# Mutations in a nanobody designed against a bacterial NIPSNAP domain

The nanobody covers a surface of a bacterial NIPSNAP domain-containing protein where helices, strands and loops meet. Valines and aromatic residues give this surface a hydrophobic middle, with a pair of helical arginines to one side and the amino-terminal methionine to another. All structures and binding outcomes described here come from computation, and none has been tested by experiment.

Target sequence: MLRVIHAYHVKPGIDEEAFVEWLDSQLDEVTRRFGCVGRKTWVFLDGFEGTYDRHKDIRRPRYLNEAFWVGEEAANNFRQWLLSPEGEPLRRRWFDSITDHTVLRYVDYEPARVVTDD

Starting nanobody: QVQLVESGGGLVQAGGSLRLSCTASGRLSDDVVMAWFRQAPGKEREFLATVYWSDGRAYYMDSVKGRFTISRDKGKNTVYLQMDSLKPEDTAVYYCTAAYPDSSSKQYWGQGTQVTVSS

Residues are numbered sequentially along each chain, without an antibody numbering scheme. In the starting model, binder V33, A99 and P101 rest on target V37, while binder A35, F37 and F47 meet target V70. CDR2 engages the target's arginines, R32 and R33, and binder Q107 reaches target M1. Every mutation is in the binder, and each candidate is compared with the parent sequence, the best design up to that point.

## A35L and Y59F

The pair A35L and Y59F is strongly disfavored by the calculation. In the parent sequence, A35 of CDR1 touches target V70, and Y59 of CDR2 lies against target R32 and R33. The candidate has no reliable docked position. Leucine may crowd the valine, or the tyrosine hydroxyl may matter beside the arginines, but the two effects cannot be separated.

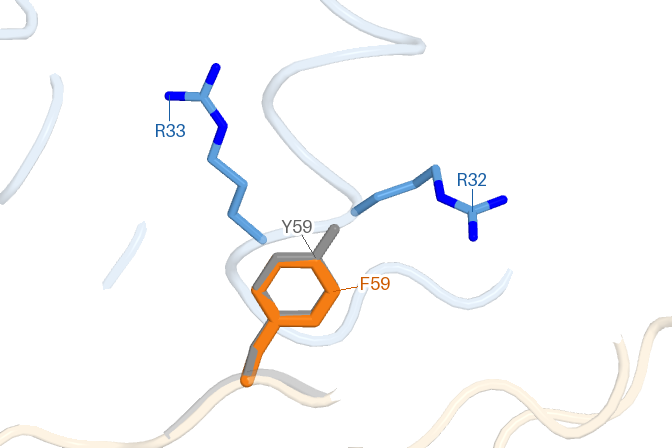
Y59F near target R32 and R33, overlaid on the parent's pose, with the old side chain in gray, the new one in orange and target residues in blue. The close-ups each come from a single predicted structure, whose polar contacts are dashed; the description keeps to bonds found in a majority of the models.

## Q107H

With Q107H alone, the nanobody is expected to be a much weaker binder. Q107, in CDR3, packs against target M1 and hydrogen-bonds to the backbone of target M1 and V70. Histidine leaves the complex poorly defined. Although it can also form hydrogen bonds, its rigid ring probably cannot reproduce the reach and geometry of glutamine.

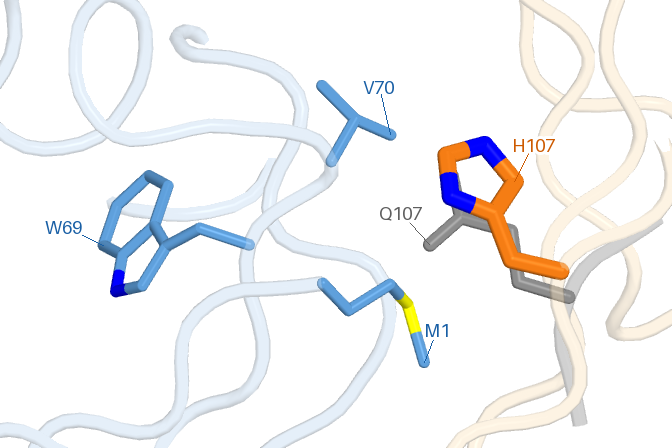
Q107H beside target M1, W69 and V70.

## V32T and A99F

Combining V32T with A99F is expected to hurt considerably. Binder V32, in CDR1, has no consistent contact with the target, whereas A99 of CDR3 sits on target V37. The model cannot place this candidate with confidence. A phenyl ring in the space of a methyl group is the likelier cause, though threonine could also disturb CDR1.

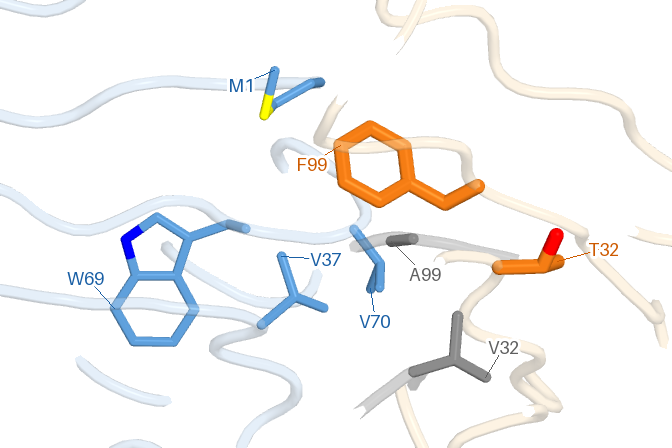
A99F and V32T, with target M1, V37, W69 and V70.

## V33W and A99V

V33W together with A99V is computed to be highly unfavorable. Binder V33, in CDR1, and A99 both bear on target V37, so these mutations add bulk around the same side chain. No convincing complex emerges, which suggests that the extra hydrophobic volume has nowhere to go.

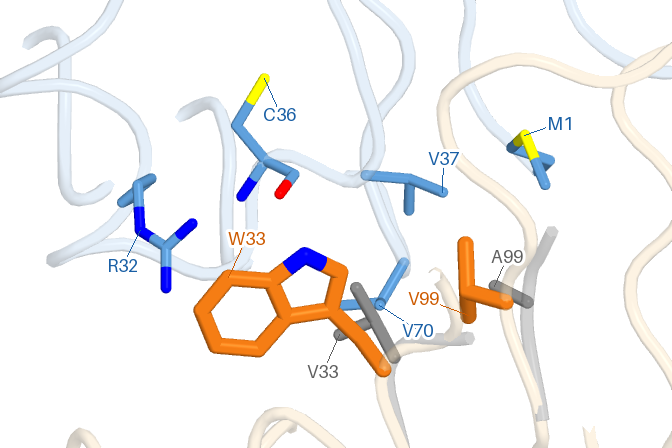
A99V and V33W overlaid on the parent's pose, near target M1, R32, C36, V37 and V70.

## Y59R and Y100F

A candidate carrying Y59R and Y100F is far less likely to bind, by the model. Binder Y59 offers a flat ring to target R32 and R33, while Y100 of CDR3 only grazes target M1 and V37. The binding mode becomes uncertain. Repulsion between the new arginine and the target's own is plausible, although Y100F may contribute.

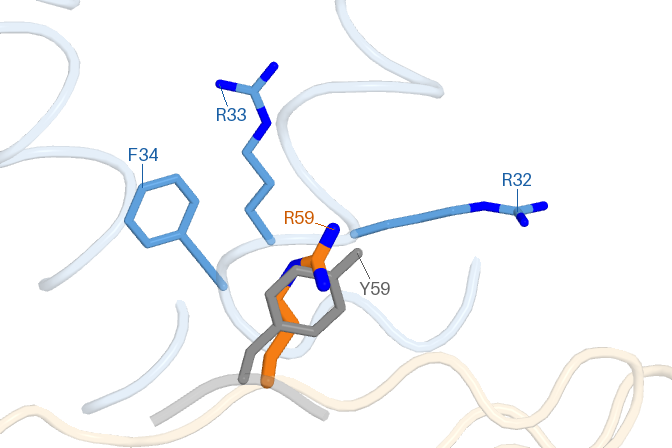
Y59R next to target R32, R33 and F34.

## A35Y and D102V

The calculation heavily disfavors A35Y with D102V. Tyrosine replaces the small binder side chain that touches target V70, and valine removes a CDR3 charge that only brushes target F68. No dependable pose is found. As with leucine, crowding at position 35 is a reasonable but unisolated explanation.

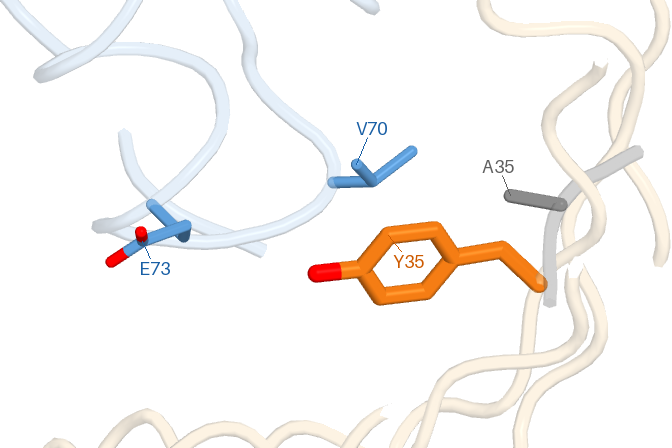
A35Y with target V70 and E73.

## A99L and Q107F

A99L and Q107F together are expected to give a far weaker binder, with no well-defined complex. Leucine enlarges the residue facing target V37. Phenylalanine might suit target M1 as a hydrophobic partner, but its side chain cannot supply glutamine's hydrogen bonds to the backbone of target M1 and V70. Either change could be responsible.

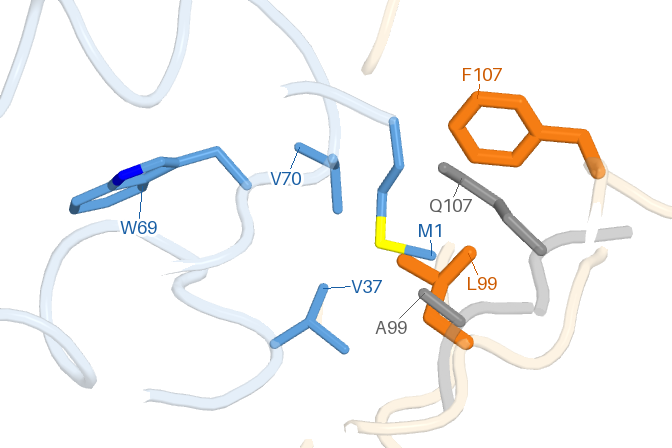
Q107F and A99L among target M1, V37, W69 and V70.

## Y100A

The single mutation Y100A is favored by the calculation and enters the parent sequence. Alanine, like tyrosine before it, makes only glancing contact with target M1 and V37, so the contacts do not explain the gain. Removing a large, little-used ring may let CDR3 settle more easily.

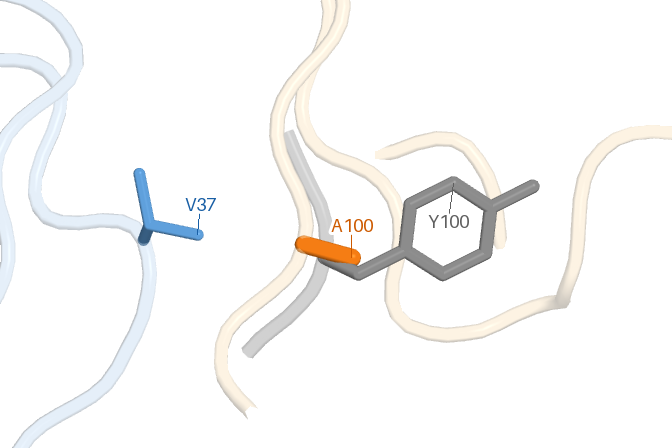
Y100A near target V37.

## D55E and Y59G

Introducing D55E and Y59G is expected to hurt badly, and the model loses a clear docking arrangement. In the parent sequence, D55 of CDR2 forms a salt bridge with target R32, and Y59 covers target R32 and R33. Glutamate keeps the charge but extends its reach, while glycine removes the ring altogether. Both may loosen the hold on the arginines.

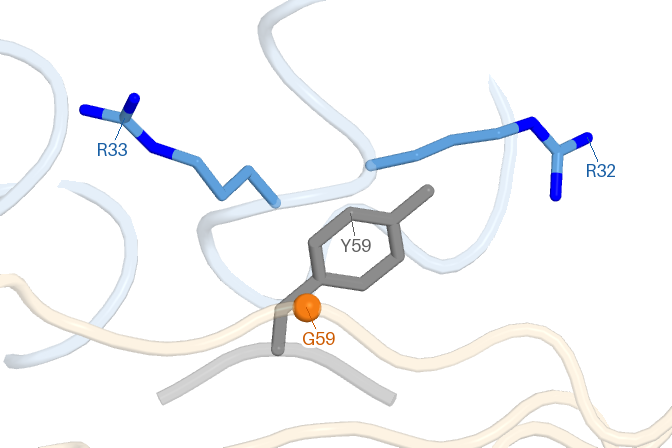
Y59G beside target R32 and R33.

## A100W and Q107Y

A100W with Q107Y is computed to be very unfavorable. Tryptophan restores bulk at the fringe of target M1 and V37, and tyrosine displaces the amide that bonds to the target backbone. The candidate cannot be docked reliably. This fits a preference for a small residue at binder position 100 and no ring at 107, without isolating either.

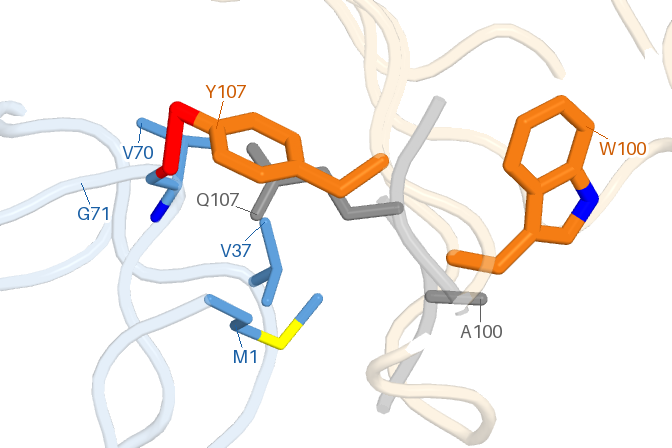
Q107Y and A100W, with target M1, V37, V70 and G71.

## A99I

By the model, A99I makes the nanobody much less likely to bind. Alanine's close contact with target V37 gives way to an unresolved complex, and no second mutation shares the blame. Isoleucine is chemically a natural partner for valine, so its size and branching are the probable obstacles, in keeping with the phenylalanine, valine and leucine candidates.

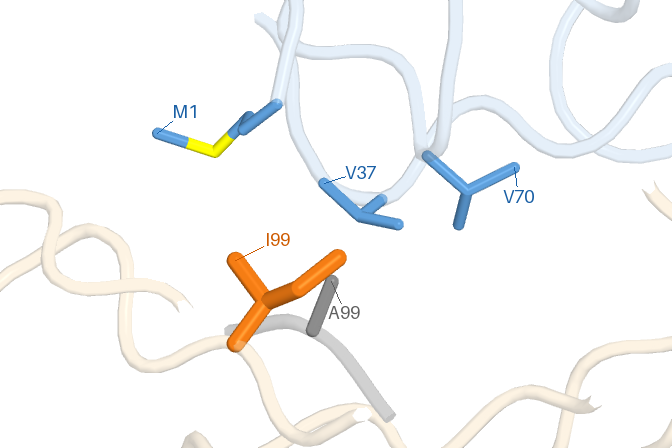
A99I facing target M1, V37 and V70.

## S105N and Q107Y

Pairing S105N with Q107Y is sharply disfavored by the calculation. S105, in CDR3, only skims target M1 and D108, whereas Q107 is hydrogen-bonded to the target backbone. Again no trustworthy pose results. Tyrosine fares poorly alongside two different mutations, which points toward position 107 as the cause.

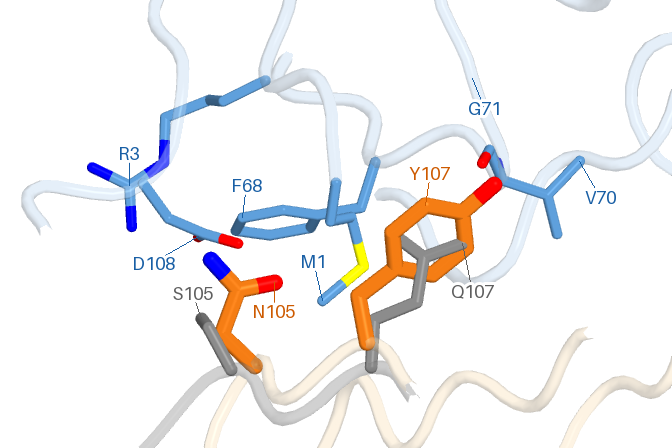
Q107Y and S105N overlaid on the parent's pose, near target M1, R3, F68, V70 and D108.

## A35R and Y52W

The candidate with A35R and Y52W is expected to be a far weaker binder, and its placement is uncertain. Y52, in CDR2, packs against target R32 and hydrogen-bonds to the backbone of target R32 and C36, a role for which tryptophan lacks the hydroxyl. Arginine meanwhile brings length and charge to the hydrophobic contact with target V70. Either could disrupt the fit.

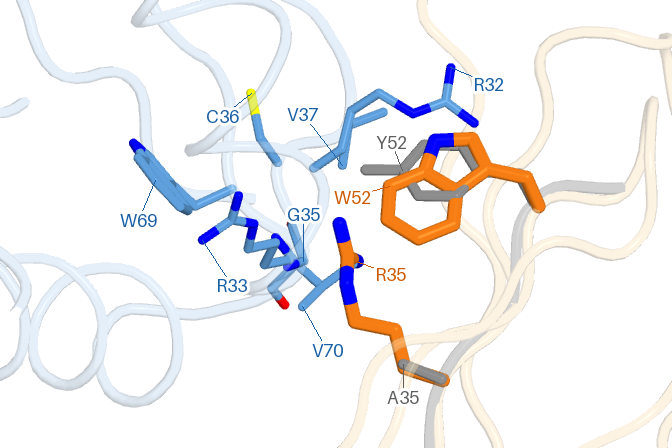
Y52W and A35R overlaid on the parent's pose, around target R32, G35, C36, V37 and V70.

## T50N and D55T

T50N and D55T are jointly expected to hurt a great deal. T50 of CDR2 rests against target G35, where the absence of a side chain allows close approach, and binder D55 pairs with target R32. The model finds no settled arrangement. Threonine cannot form that salt bridge, and asparagine may fit the glycine less snugly.

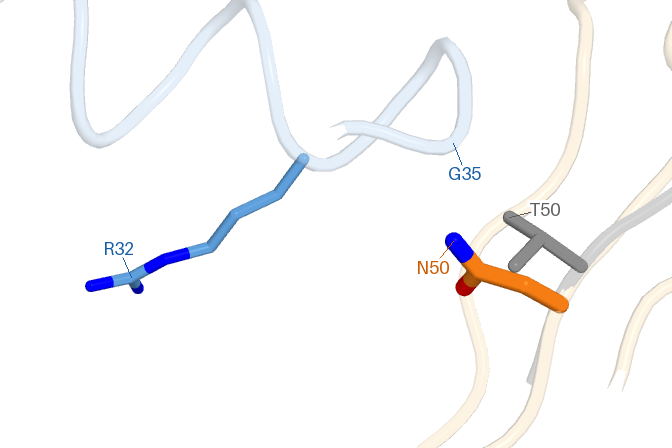
T50N near target R32 and G35.

## P101T and K106R

The CDR3 mutations P101T and K106R are computed to be favorable, and both are carried forward. Proline lies on target V37 and G38 in the parent sequence, while threonine keeps V37 and reaches target F68 instead. Arginine, like lysine, has only marginal contact with target M1. The new packing, or a less constrained backbone, may explain the gain, but neither mutation is tested alone.

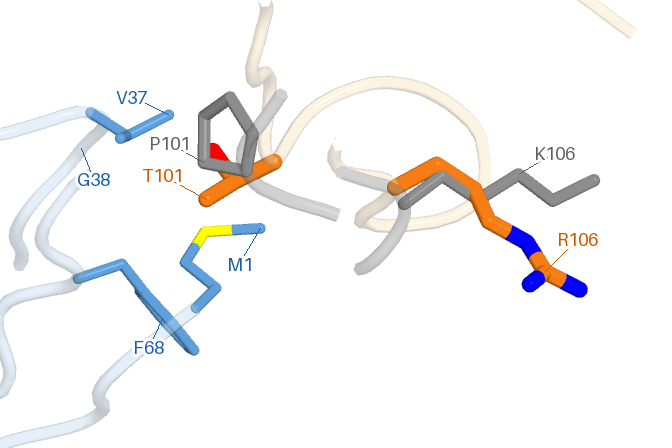
P101T and K106R, with target M1, V37, G38 and F68.

## R57K and Q107E

With R57K and Q107E, the nanobody is more likely to bind, by the model, and both join the parent sequence. Position 57 in CDR2 stays at the edge of target R32. E107 retains the hydrogen bond to the backbone of target M1 and the packing on that residue, but now packs against target V70 instead of bonding to it. Glutamate has nearly the shape of glutamine, which may be why it is accommodated where rings are not.

The interface also shifts. Binder T97 and W109 take over from A35 and F47 on target V70, and binder V33 gains contact with target G35. The benefit cannot be assigned to one mutation.

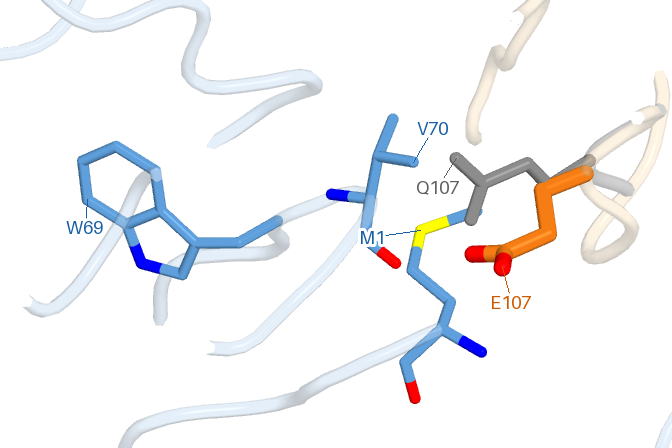
Q107E beside target M1, W69 and V70.

## A99V and A100E

The calculation strongly disfavors A99V with A100E, and yields no credible complex. Valine again enlarges the binder residue on target V37, while glutamate places a charge at the margin of hydrophobic target M1 and V37. Crowding at position 99 could suffice, so the effect of glutamate remains unclear.

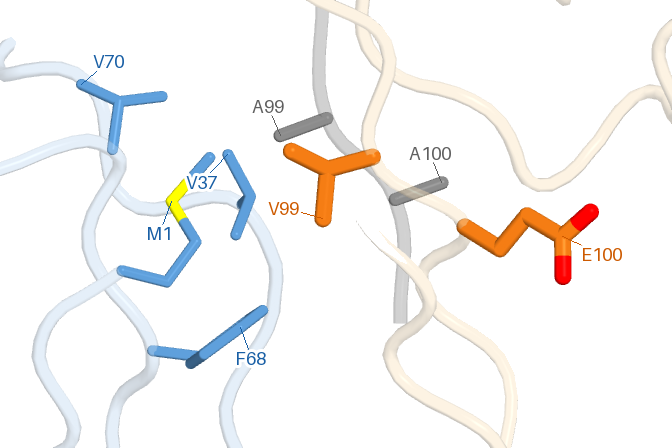
A99V and A100E near target M1, V37, F68 and V70.

## T101I

T101I is computed to be roughly neutral, and the parent sequence keeps threonine. Isoleucine preserves the packing on target V37 and F68 and adds target M1, with no clear predicted benefit. This position apparently accepts a branched side chain with or without a hydroxyl.

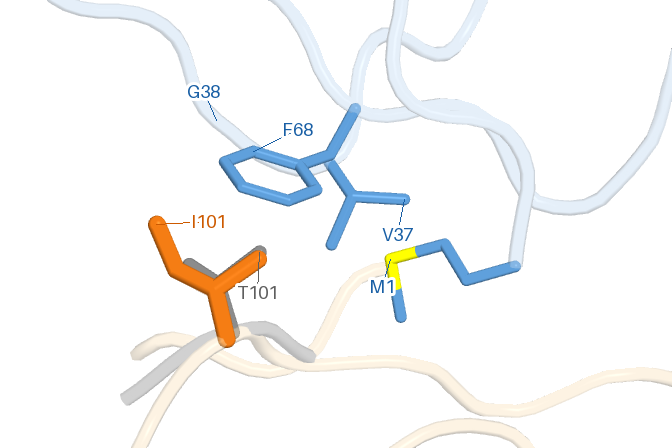
T101I among target M1, V37, G38 and F68.

## The resulting design and the preferences of the target

The best design carries R57K, Y100A, P101T, K106R and Q107E. It has a confidently predicted interface and is expected to be a much stronger binder than the starting nanobody.

Final sequence: QVQLVESGGGLVQAGGSLRLSCTASGRLSDDVVMAWFRQAPGKEREFLATVYWSDGKAYYMDSVKGRFTISRDKGKNTVYLQMDSLKPEDTAVYYCTAAATDSSSREYWGQGTQVTVSS

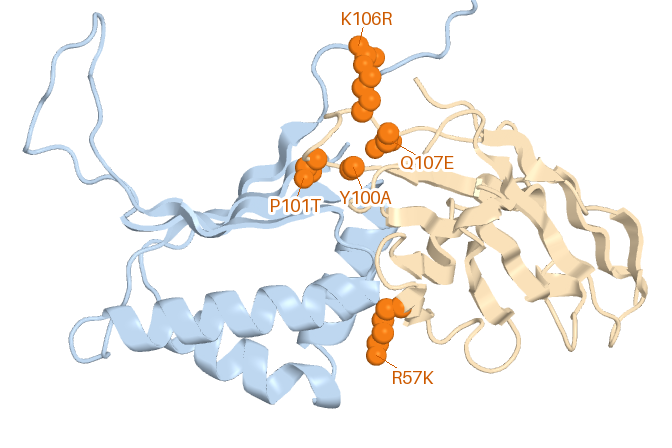
The final complex, with the target in pale blue, the binder in pale orange and side chains that differ from the start as orange spheres.

The predictions favor a close fit over the target's two valines. Target V37 is covered by binder V33, alanine at 99 and a branched residue, threonine or isoleucine, at 101, which also meets target F68. Target V70 is held by binder F37, T97, E107 and W109. Position 107 suits a slender polar side chain, glutamine or glutamate, able to bond to the backbone of target M1, and alanine is preferred to tyrosine at 100.

Around the target's arginines, the favored designs keep the hydroxyl-bearing ring of Y52, the salt bridge of D55 and the aromatic face of Y59, with T50 against target G35. These binder positions were changed only in pairs, so their individual importance is less certain. The framework completes the modelled interface: binder R45 forms a salt bridge with target E73, and F47 and M61 rest on target F34, although none of these was varied.

The predictions argue most clearly against enlarging binder position 99 or placing a ring at 107. Less directly, they discourage bulk at 33 and 35 and a positive charge at 59. Although the middle of this surface is hydrophobic, the calculation favors compact side chains and preserved polar contacts over added hydrophobic volume.